Let's begin with the surface our binder covers: several strands, two short stretches of helix and the loops beside them, offering a mixture of hydrophobic, polar and charged side chains. It belongs to a ParB/Sulfiredoxin domain-containing protein from an Anaerolineales bacterium.

Here is the target: MRFASKIRPIGRIPPLWQHIRSILGSRTSHLPNLAEVTADCIILGHTYAGRQTISLNQIRGSTTQARSRDFDANFRPLTRHNIDRWQHIAAAYRRGKRLSPVTLIEVNGVYFVEDGHHRISVAKAENWSDIEAEVTVLQMTRALPWK

And here is our starting nanobody: EVQLVESGGGLVQAGDSLRLSCTASGRTGLVMSMAWFRQAPGKEREFVSVISKLGIRTDYADSVRGRFSISADSAKNTVYLQMNSLKPEDTAVYYCAVSNDLIPDGYGRPGSYQHWGQGTQVTVSS

Co-folded model of the target and the binder:
Amino acid sequence: MRFASKIRPIGRIPPLWQHIRSILGSRTSHLPNLAEVTADCIILGHTYAGRQTISLNQIRGSTTQARSRDFDANFRPLTRHNIDRWQHIAAAYRRGKRLSPVTLIEVNGVYFVEDGHHRISVAKAENWSDIEAEVTVLQMTRALPWK
Amino acid sequence: EVQLVESGGGLVQAGDSLRLSCTASGRTGLVMSMAWFRQAPGKEREFVSVISKLGIRTDYADSVRGRFSISADSAKNTVYLQMNSLKPEDTAVYYCAVSNDLIPDGYGRPGSYQHWGQGTQVTVSS
């Protein structure tokens, strides 16, 4: 599911996907963080959705603050330590090594990386279309302003 | 501006149980995980357990695994630590902490947490 492809409903309070898209569309030098994107949301529950093949262009942020600062918005590493780790992951992929699936948290068709930031970074740089992931889906809605 | 209020500490005998609670108030929308740490006299603060929002992820220090259980009541913004089969070495001040990360990198380190409670004393006599 592509976040941008949904028809925008008419209403006074924007739907959750539109809210998330607005936050992800702001200019930042780092990955968006899940807590910041969902700060005005009510989490209703969660479901383990299992192993899935996820389009890399739907993977837009991180579940942790430290990793959100370690990469730019396109998952390029920003520090020497992360560049070195990136190179090791890239070498493993080039040798044909199968690495474990990444782990992702999904909110309304947008994916936030829990584990596997460097694998995603390398996959994006190597022009993959998708990656194998273990996915947990968060069900949430926007909080009303008075709550 | 998150405030944490801990309760449930006390003096008990070895083998007894206690249940600690920690309630978060203020701007809790950024709280994505809550953890318990403890500090015995003369020792460093050590990790006990962590729970992410809605219990999506949990973990425990090896020293308490199987004896302690962490749970959450999201409607009350409260996290509980059920401590069973207490031993004298569990004697410590227990601290509640919160993070904006679902599970912070290095969740066993105190520096991964943004807000802390004042602590509650647990004393286990032999």

Numbering runs sequentially along each chain, with no antibody scheme. Every structure and outcome is computed, so treat each as a plausible guess that has not been measured. Each design builds on the best so far, which I call the parent.

We open with D101L and P104F in the binder's CDR3 loop. The parent has no reliable placement on the target, so its contacts are unknown. The predicted effect is weaker binding. The variant cannot be placed either, leaving no structural explanation.

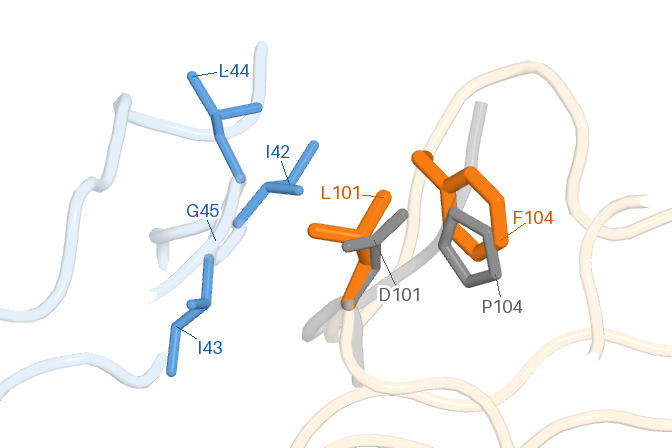
D101L and P104F near target Ile42 to Gly45, with the old binder overlaid on the new pose, old side chains gray, new ones orange and target residues blue. Here and below, any dashes link polar atoms that lie close in one sampled model; the discussion ignores those that don't recur across predictions.

Next come L30R in CDR1 and R57H in CDR2, again without known contacts. This variant is one to drop, predicted to bind worse. Its position stays uncertain, and so does the cause.

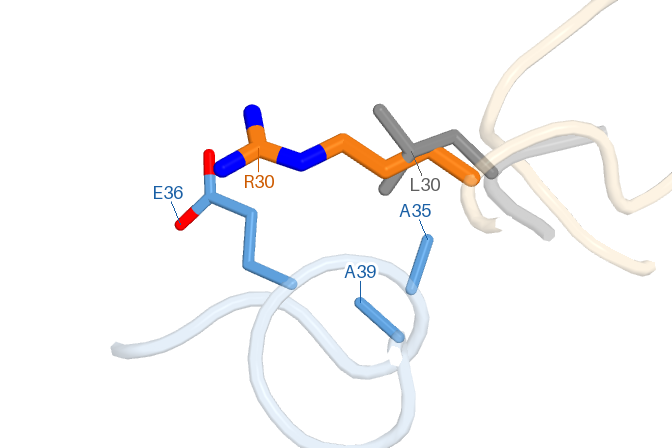
L30R beside target Ala35, Glu36 and Ala39.

L54I and I56V reshape two hydrophobic CDR2 residues in that same parent. We annotate the pair as predicted to reduce affinity. There is still no dependable interface to interpret.

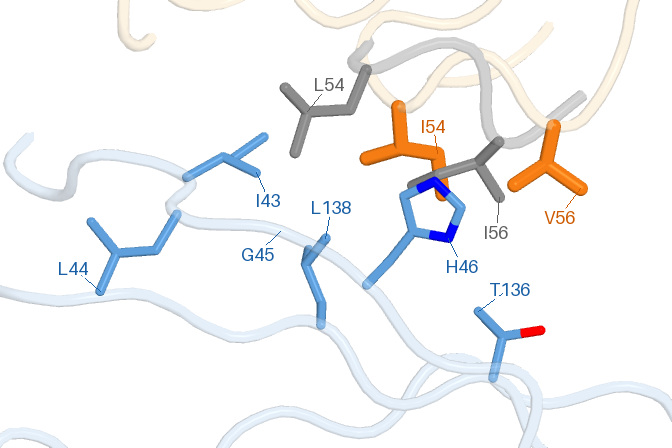
L54I and I56V near target Ile43, His46 and Leu138.

Now L54G removes a side chain from the unplaced parent, while D105E lengthens one. Under these changes, modelled binding is better, and we carry both forward. A defined pose appears: Gly54 makes a backbone hydrogen bond to target His46, and Glu105 a salt bridge with target Arg67. Perhaps glycine lets the loop approach while glutamate adds reach, though we cannot divide the credit.

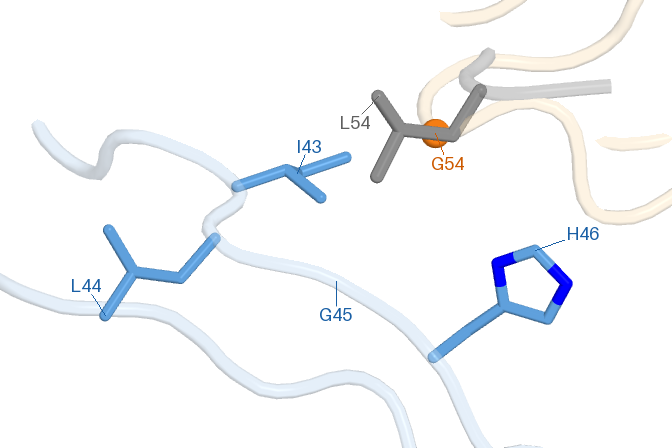
L54G beside target Ile43 to His46.

Consider I56N and R57L. The parent's Ile56 rests against target His46 and Leu138, and its Arg57 pairs with target Glu114. Predicted affinity goes down sharply. The pose becomes uncertain, plausibly because hydrophobic packing and a charge pair disappear together.

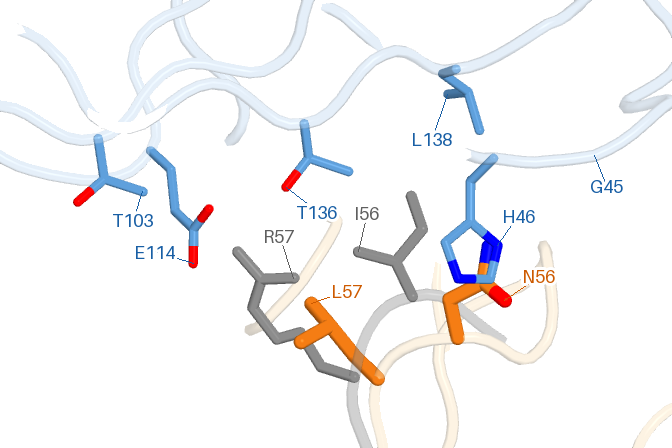
I56N and R57L, overlaid on the parent's pose, near target His46, Glu114 and Leu138.

K53R alters a contact with target Ile43, while L102A shortens a leucine that meets target Leu34, Thr63 and Ile105 and shares a backbone hydrogen bond with that threonine. Against the target, this design is predicted to perform far worse than the parent. It has no settled placement; alanine may be too small for that largely hydrophobic patch.

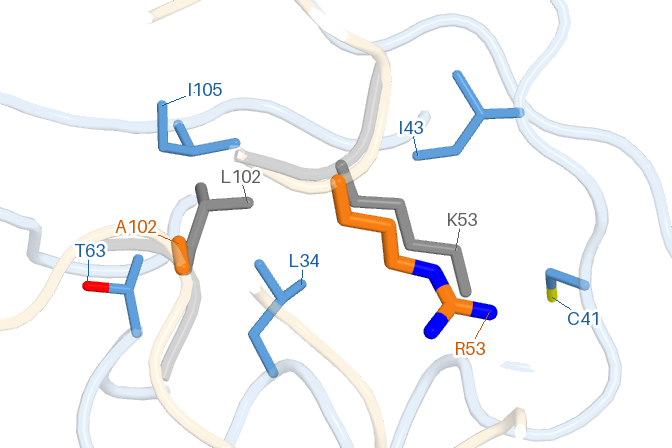
K53R and L102A, overlaid on the parent's pose, near target Leu34, Ile43 and Ile105.

L102H puts a polar ring at the same spot, alongside G55Q, where glycine only grazes target His46. The expected effect is much weaker binding. Again the pose is unresolved. Histidine may suit the patch poorly, though glutamine could also disturb CDR2.

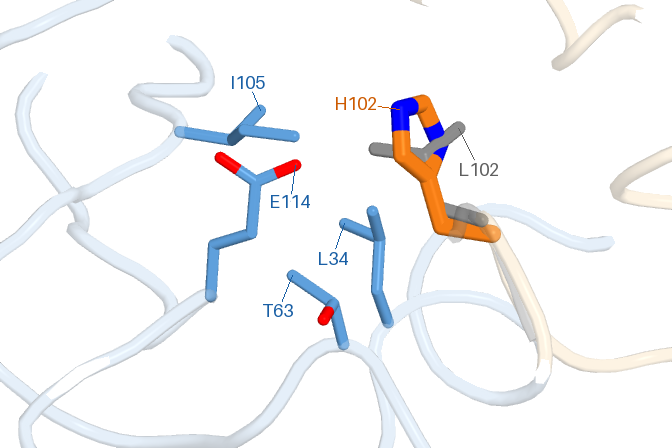
L102H among target Leu34, Thr63, Ile105 and Glu114.

G54D replaces the glycine bonded to target His46, and I56L rebranches the side chain lying on target His46 and Leu138. We drop this one, as it is expected to bind far worse. No reliable pose remains, and I suspect position 54 has little room for a side chain.

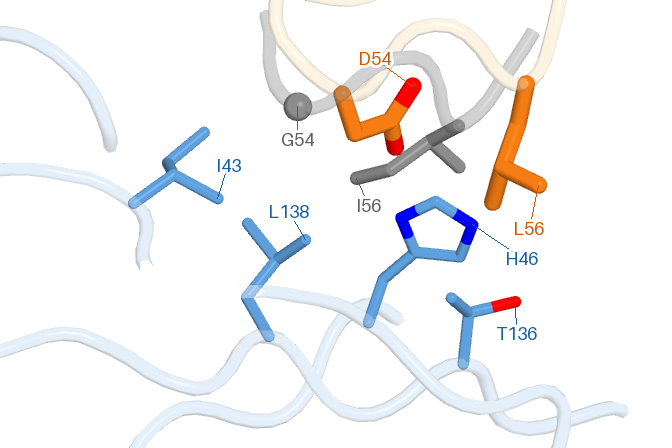
G54D and I56L near target Ile43, His46 and Leu138.

Take G55L and I103V, where the old residues brush target His46 and lean on target Glu114, respectively. The computed verdict is affinity-reducing. Leu55 adds no real packing, Val103 only skims target Thr64 and Glu114, and Leu102 loses its packing and hydrogen bond with target Thr63. Shortening residue 103 may loosen its neighbour.

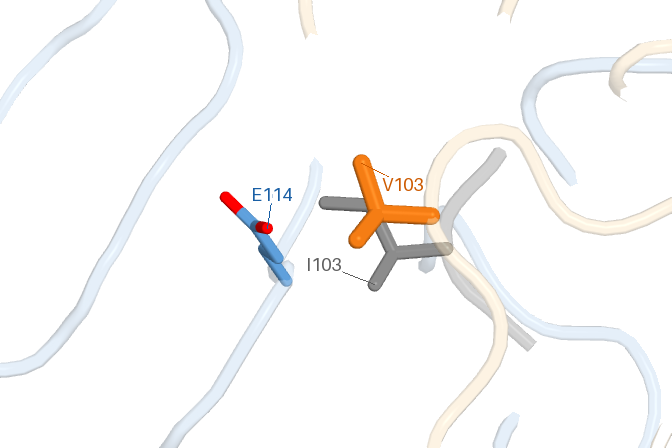
I103V beside target Glu114.

R57F replaces the salt-bridge partner of target Glu114, and L102E replaces the leucine against target Leu34, Thr63 and Ile105. Under this pair, predicted binding is far worse. The binder cannot be placed with confidence. Burying a carboxylate among hydrophobic groups is costly, which may contribute.

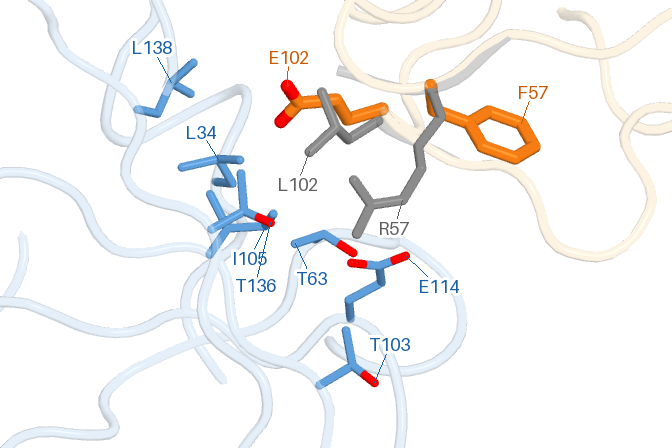
R57F and L102E, overlaid on the parent's pose, near target Leu34, Ile105 and Glu114.

Now G29Y and N100D. The glycine lightly touches target Ala35 and Ala39, and the asparagine sits against target Gln65. Predicted affinity goes down. Tyr29 does pack against Ala39, but Asp100 makes only glancing contacts, and binder Leu30 leaves target Ala35 and Glu36. The new packing may not repay those losses.

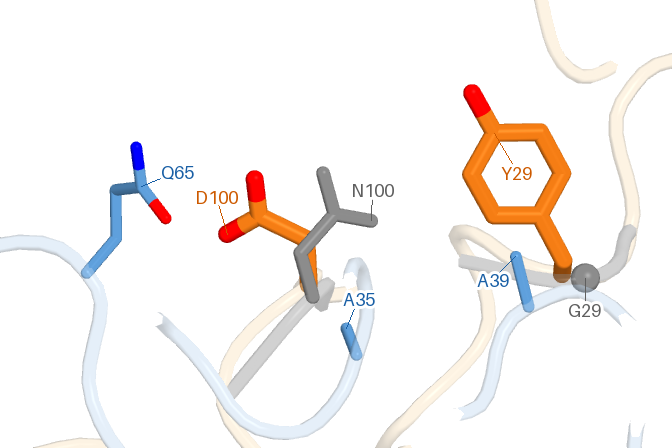
G29Y and N100D with target Ala35, Ala39 and Gln65.

L30Y and L102Q exchange two leucines, one on target Ala35 and Glu36, the other on target Leu34, Thr63 and Ile105. In the prediction, this design performs far worse than the parent. Its placement is unclear, as with every replacement of Leu102, suggesting that leucine matters there, although it never changes alone.

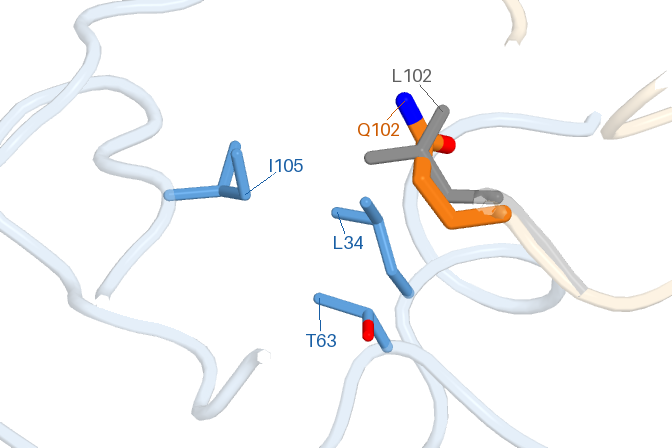
L102Q among target Leu34, Thr63 and Ile105.

K53F and I56Y bring aromatic rings into CDR2, where lysine meets target Ile43 and isoleucine meets target His46 and Leu138. The predicted effect is stronger binding, and this becomes the parent. Phe53 stays on Ile43, while Tyr56 spans target His46, Ile105 and Thr136. Binder Met32 now also reaches Ile43, and framework Ser74 hydrogen-bonds to that residue's backbone. Broader packing apparently outweighs the losses: Arg57 gives up its salt bridge, and Leu102 its contact with target Leu34 and its hydrogen bond to target Thr63.

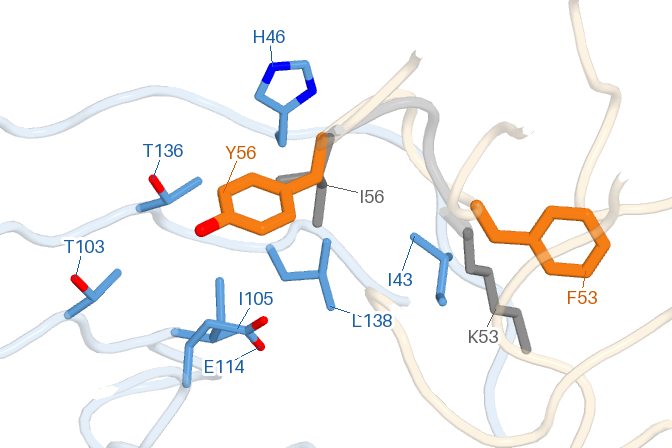
K53F and I56Y with target Ile43, His46, Ile105 and Thr136.

In CDR1, we try L30I and M32Q. Leu30 lies on target Ala35 and Glu36, and Met32 on target Leu34, Ala35 and Ile43. This is one to discard, with far worse binding expected. Both new residues keep only Ala35, suggesting a thinner hold on the helix.

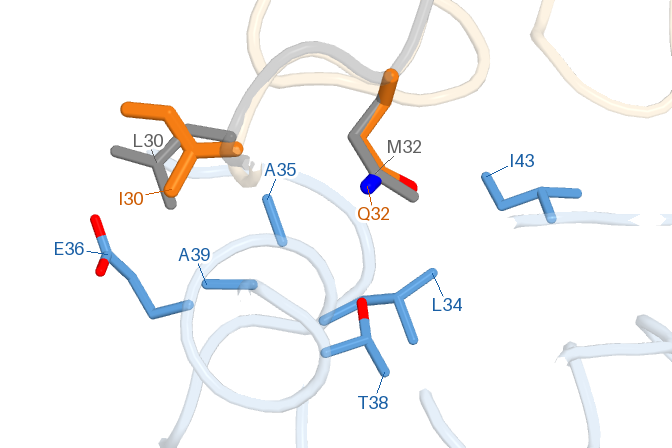
L30I and M32Q near target Leu34, Ala35, Glu36 and Ile43.

M32Q now replaces that same methionine alongside R109S, whose arginine has no consistent target contact. We annotate this as roughly neutral for predicted affinity, and the parent stays. Gln32 again keeps only target Ala35, which hints that L30I drives much of the previous loss.

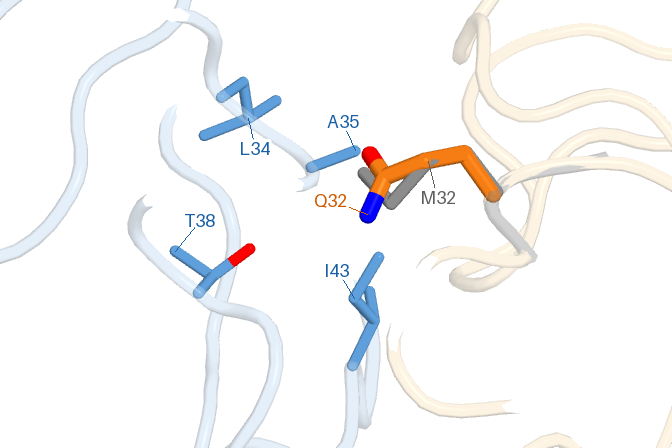
M32Q near target Leu34, Ala35, Thr38 and Ile43.

Pair M32Q instead with I103F, replacing that methionine and the isoleucine resting on target Glu114. Under these changes, computed binding is better, and both enter the parent. Gln32 now meets target Leu34, Ala35 and Ile43 and hydrogen-bonds to target Thr38, while Phe103 merely brushes target Thr64 and Glu114. Leu102 gains target Leu34 and Leu138, and Glu105 re-forms its salt bridge, though Tyr56 leaves target His46. Since M32Q brings no gain with its other partners, Phe103 may help indirectly by reseating CDR3.

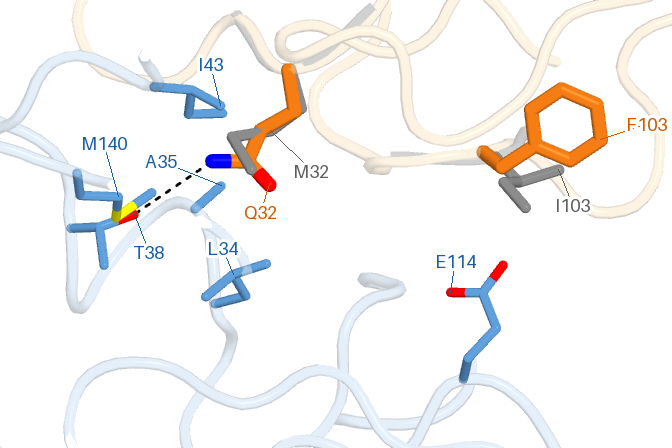
M32Q and I103F with target Leu34, Thr38, Ile43 and Glu114.

Next are L30R, at the contact with target Ala35 and Glu36, and Y56V, where tyrosine now covers target Ile105, Glu114 and Thr136. Predicted affinity falls steeply. Arg30 keeps leucine's partners, but Val56 reaches only target His46, and Asn100 loses target Gln65. Losing the ring's reach is a plausible cause.

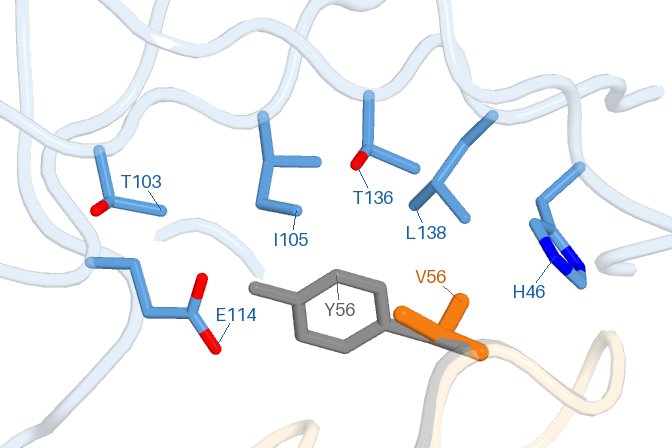
Y56V near target His46, Ile105, Glu114 and Thr136.

F53Y adds a hydroxyl to the ring on target Ile43, and G55H enlarges the residue grazing target His46. This design is predicted to perform about on par with the parent, which we retain. Both contacts persist and Tyr56 regains His46, so the added groups seem tolerated without contributing much.

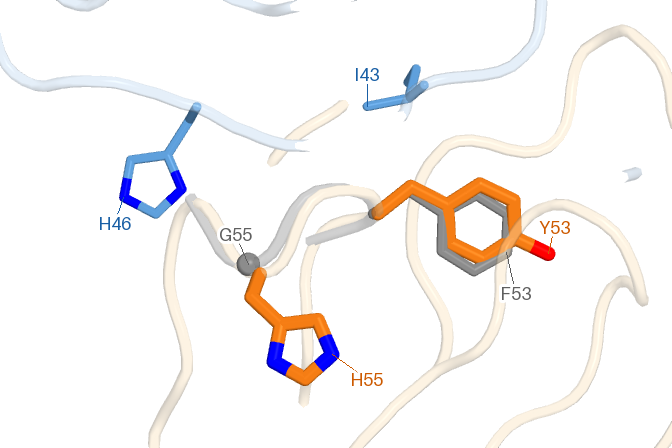
F53Y and G55H beside target Ile43 and His46.

Our best design therefore carries M32Q, K53F, L54G, I56Y, I103F and D105E. It has a confidently modelled interface and is predicted to bind far better than the start.

Here is its sequence: EVQLVESGGGLVQAGDSLRLSCTASGRTGLVQSMAWFRQAPGKEREFVSVISFGGYRTDYADSVRGRFSISADSAKNTVYLQMNSLKPEDTAVYYCAVSNDLFPEGYGRPGSYQHWGQGTQVTVSS

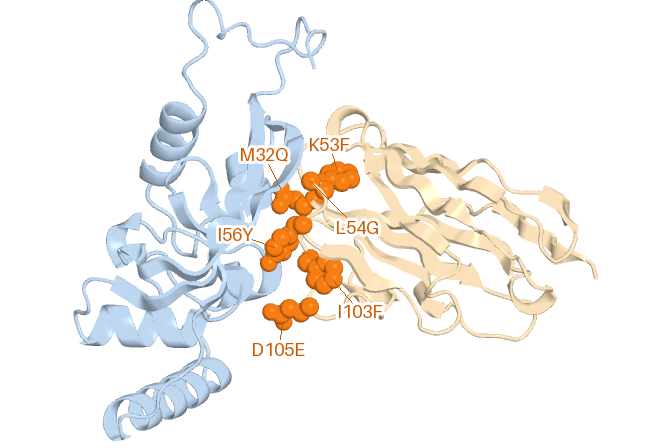
The whole final complex, with the target pale blue, the binder pale orange and side chains that differ from the start as orange spheres.

So what does this target want? Because the changes come in pairs, individual preferences remain inferences. In CDR2, the predictions favor an aromatic residue at 53 against target Ile43, glycine at 54 beside target His46, and tyrosine at 56 across target Ile105, Glu114 and Thr136. In CDR1, they favor Leu30 on the helix and Gln32 bonding to target Thr38, with Gln32 favored only alongside Phe103. In CDR3, they favor Asn100 and Asp101 at target Gln65, Leu102 among target Leu34, Ile105 and Leu138, and Glu105 opposite target Arg67. They argue against adding a side chain at 54, shrinking residue 56 or 103, replacing Leu30, or putting anything small, polar or charged in place of Leu102.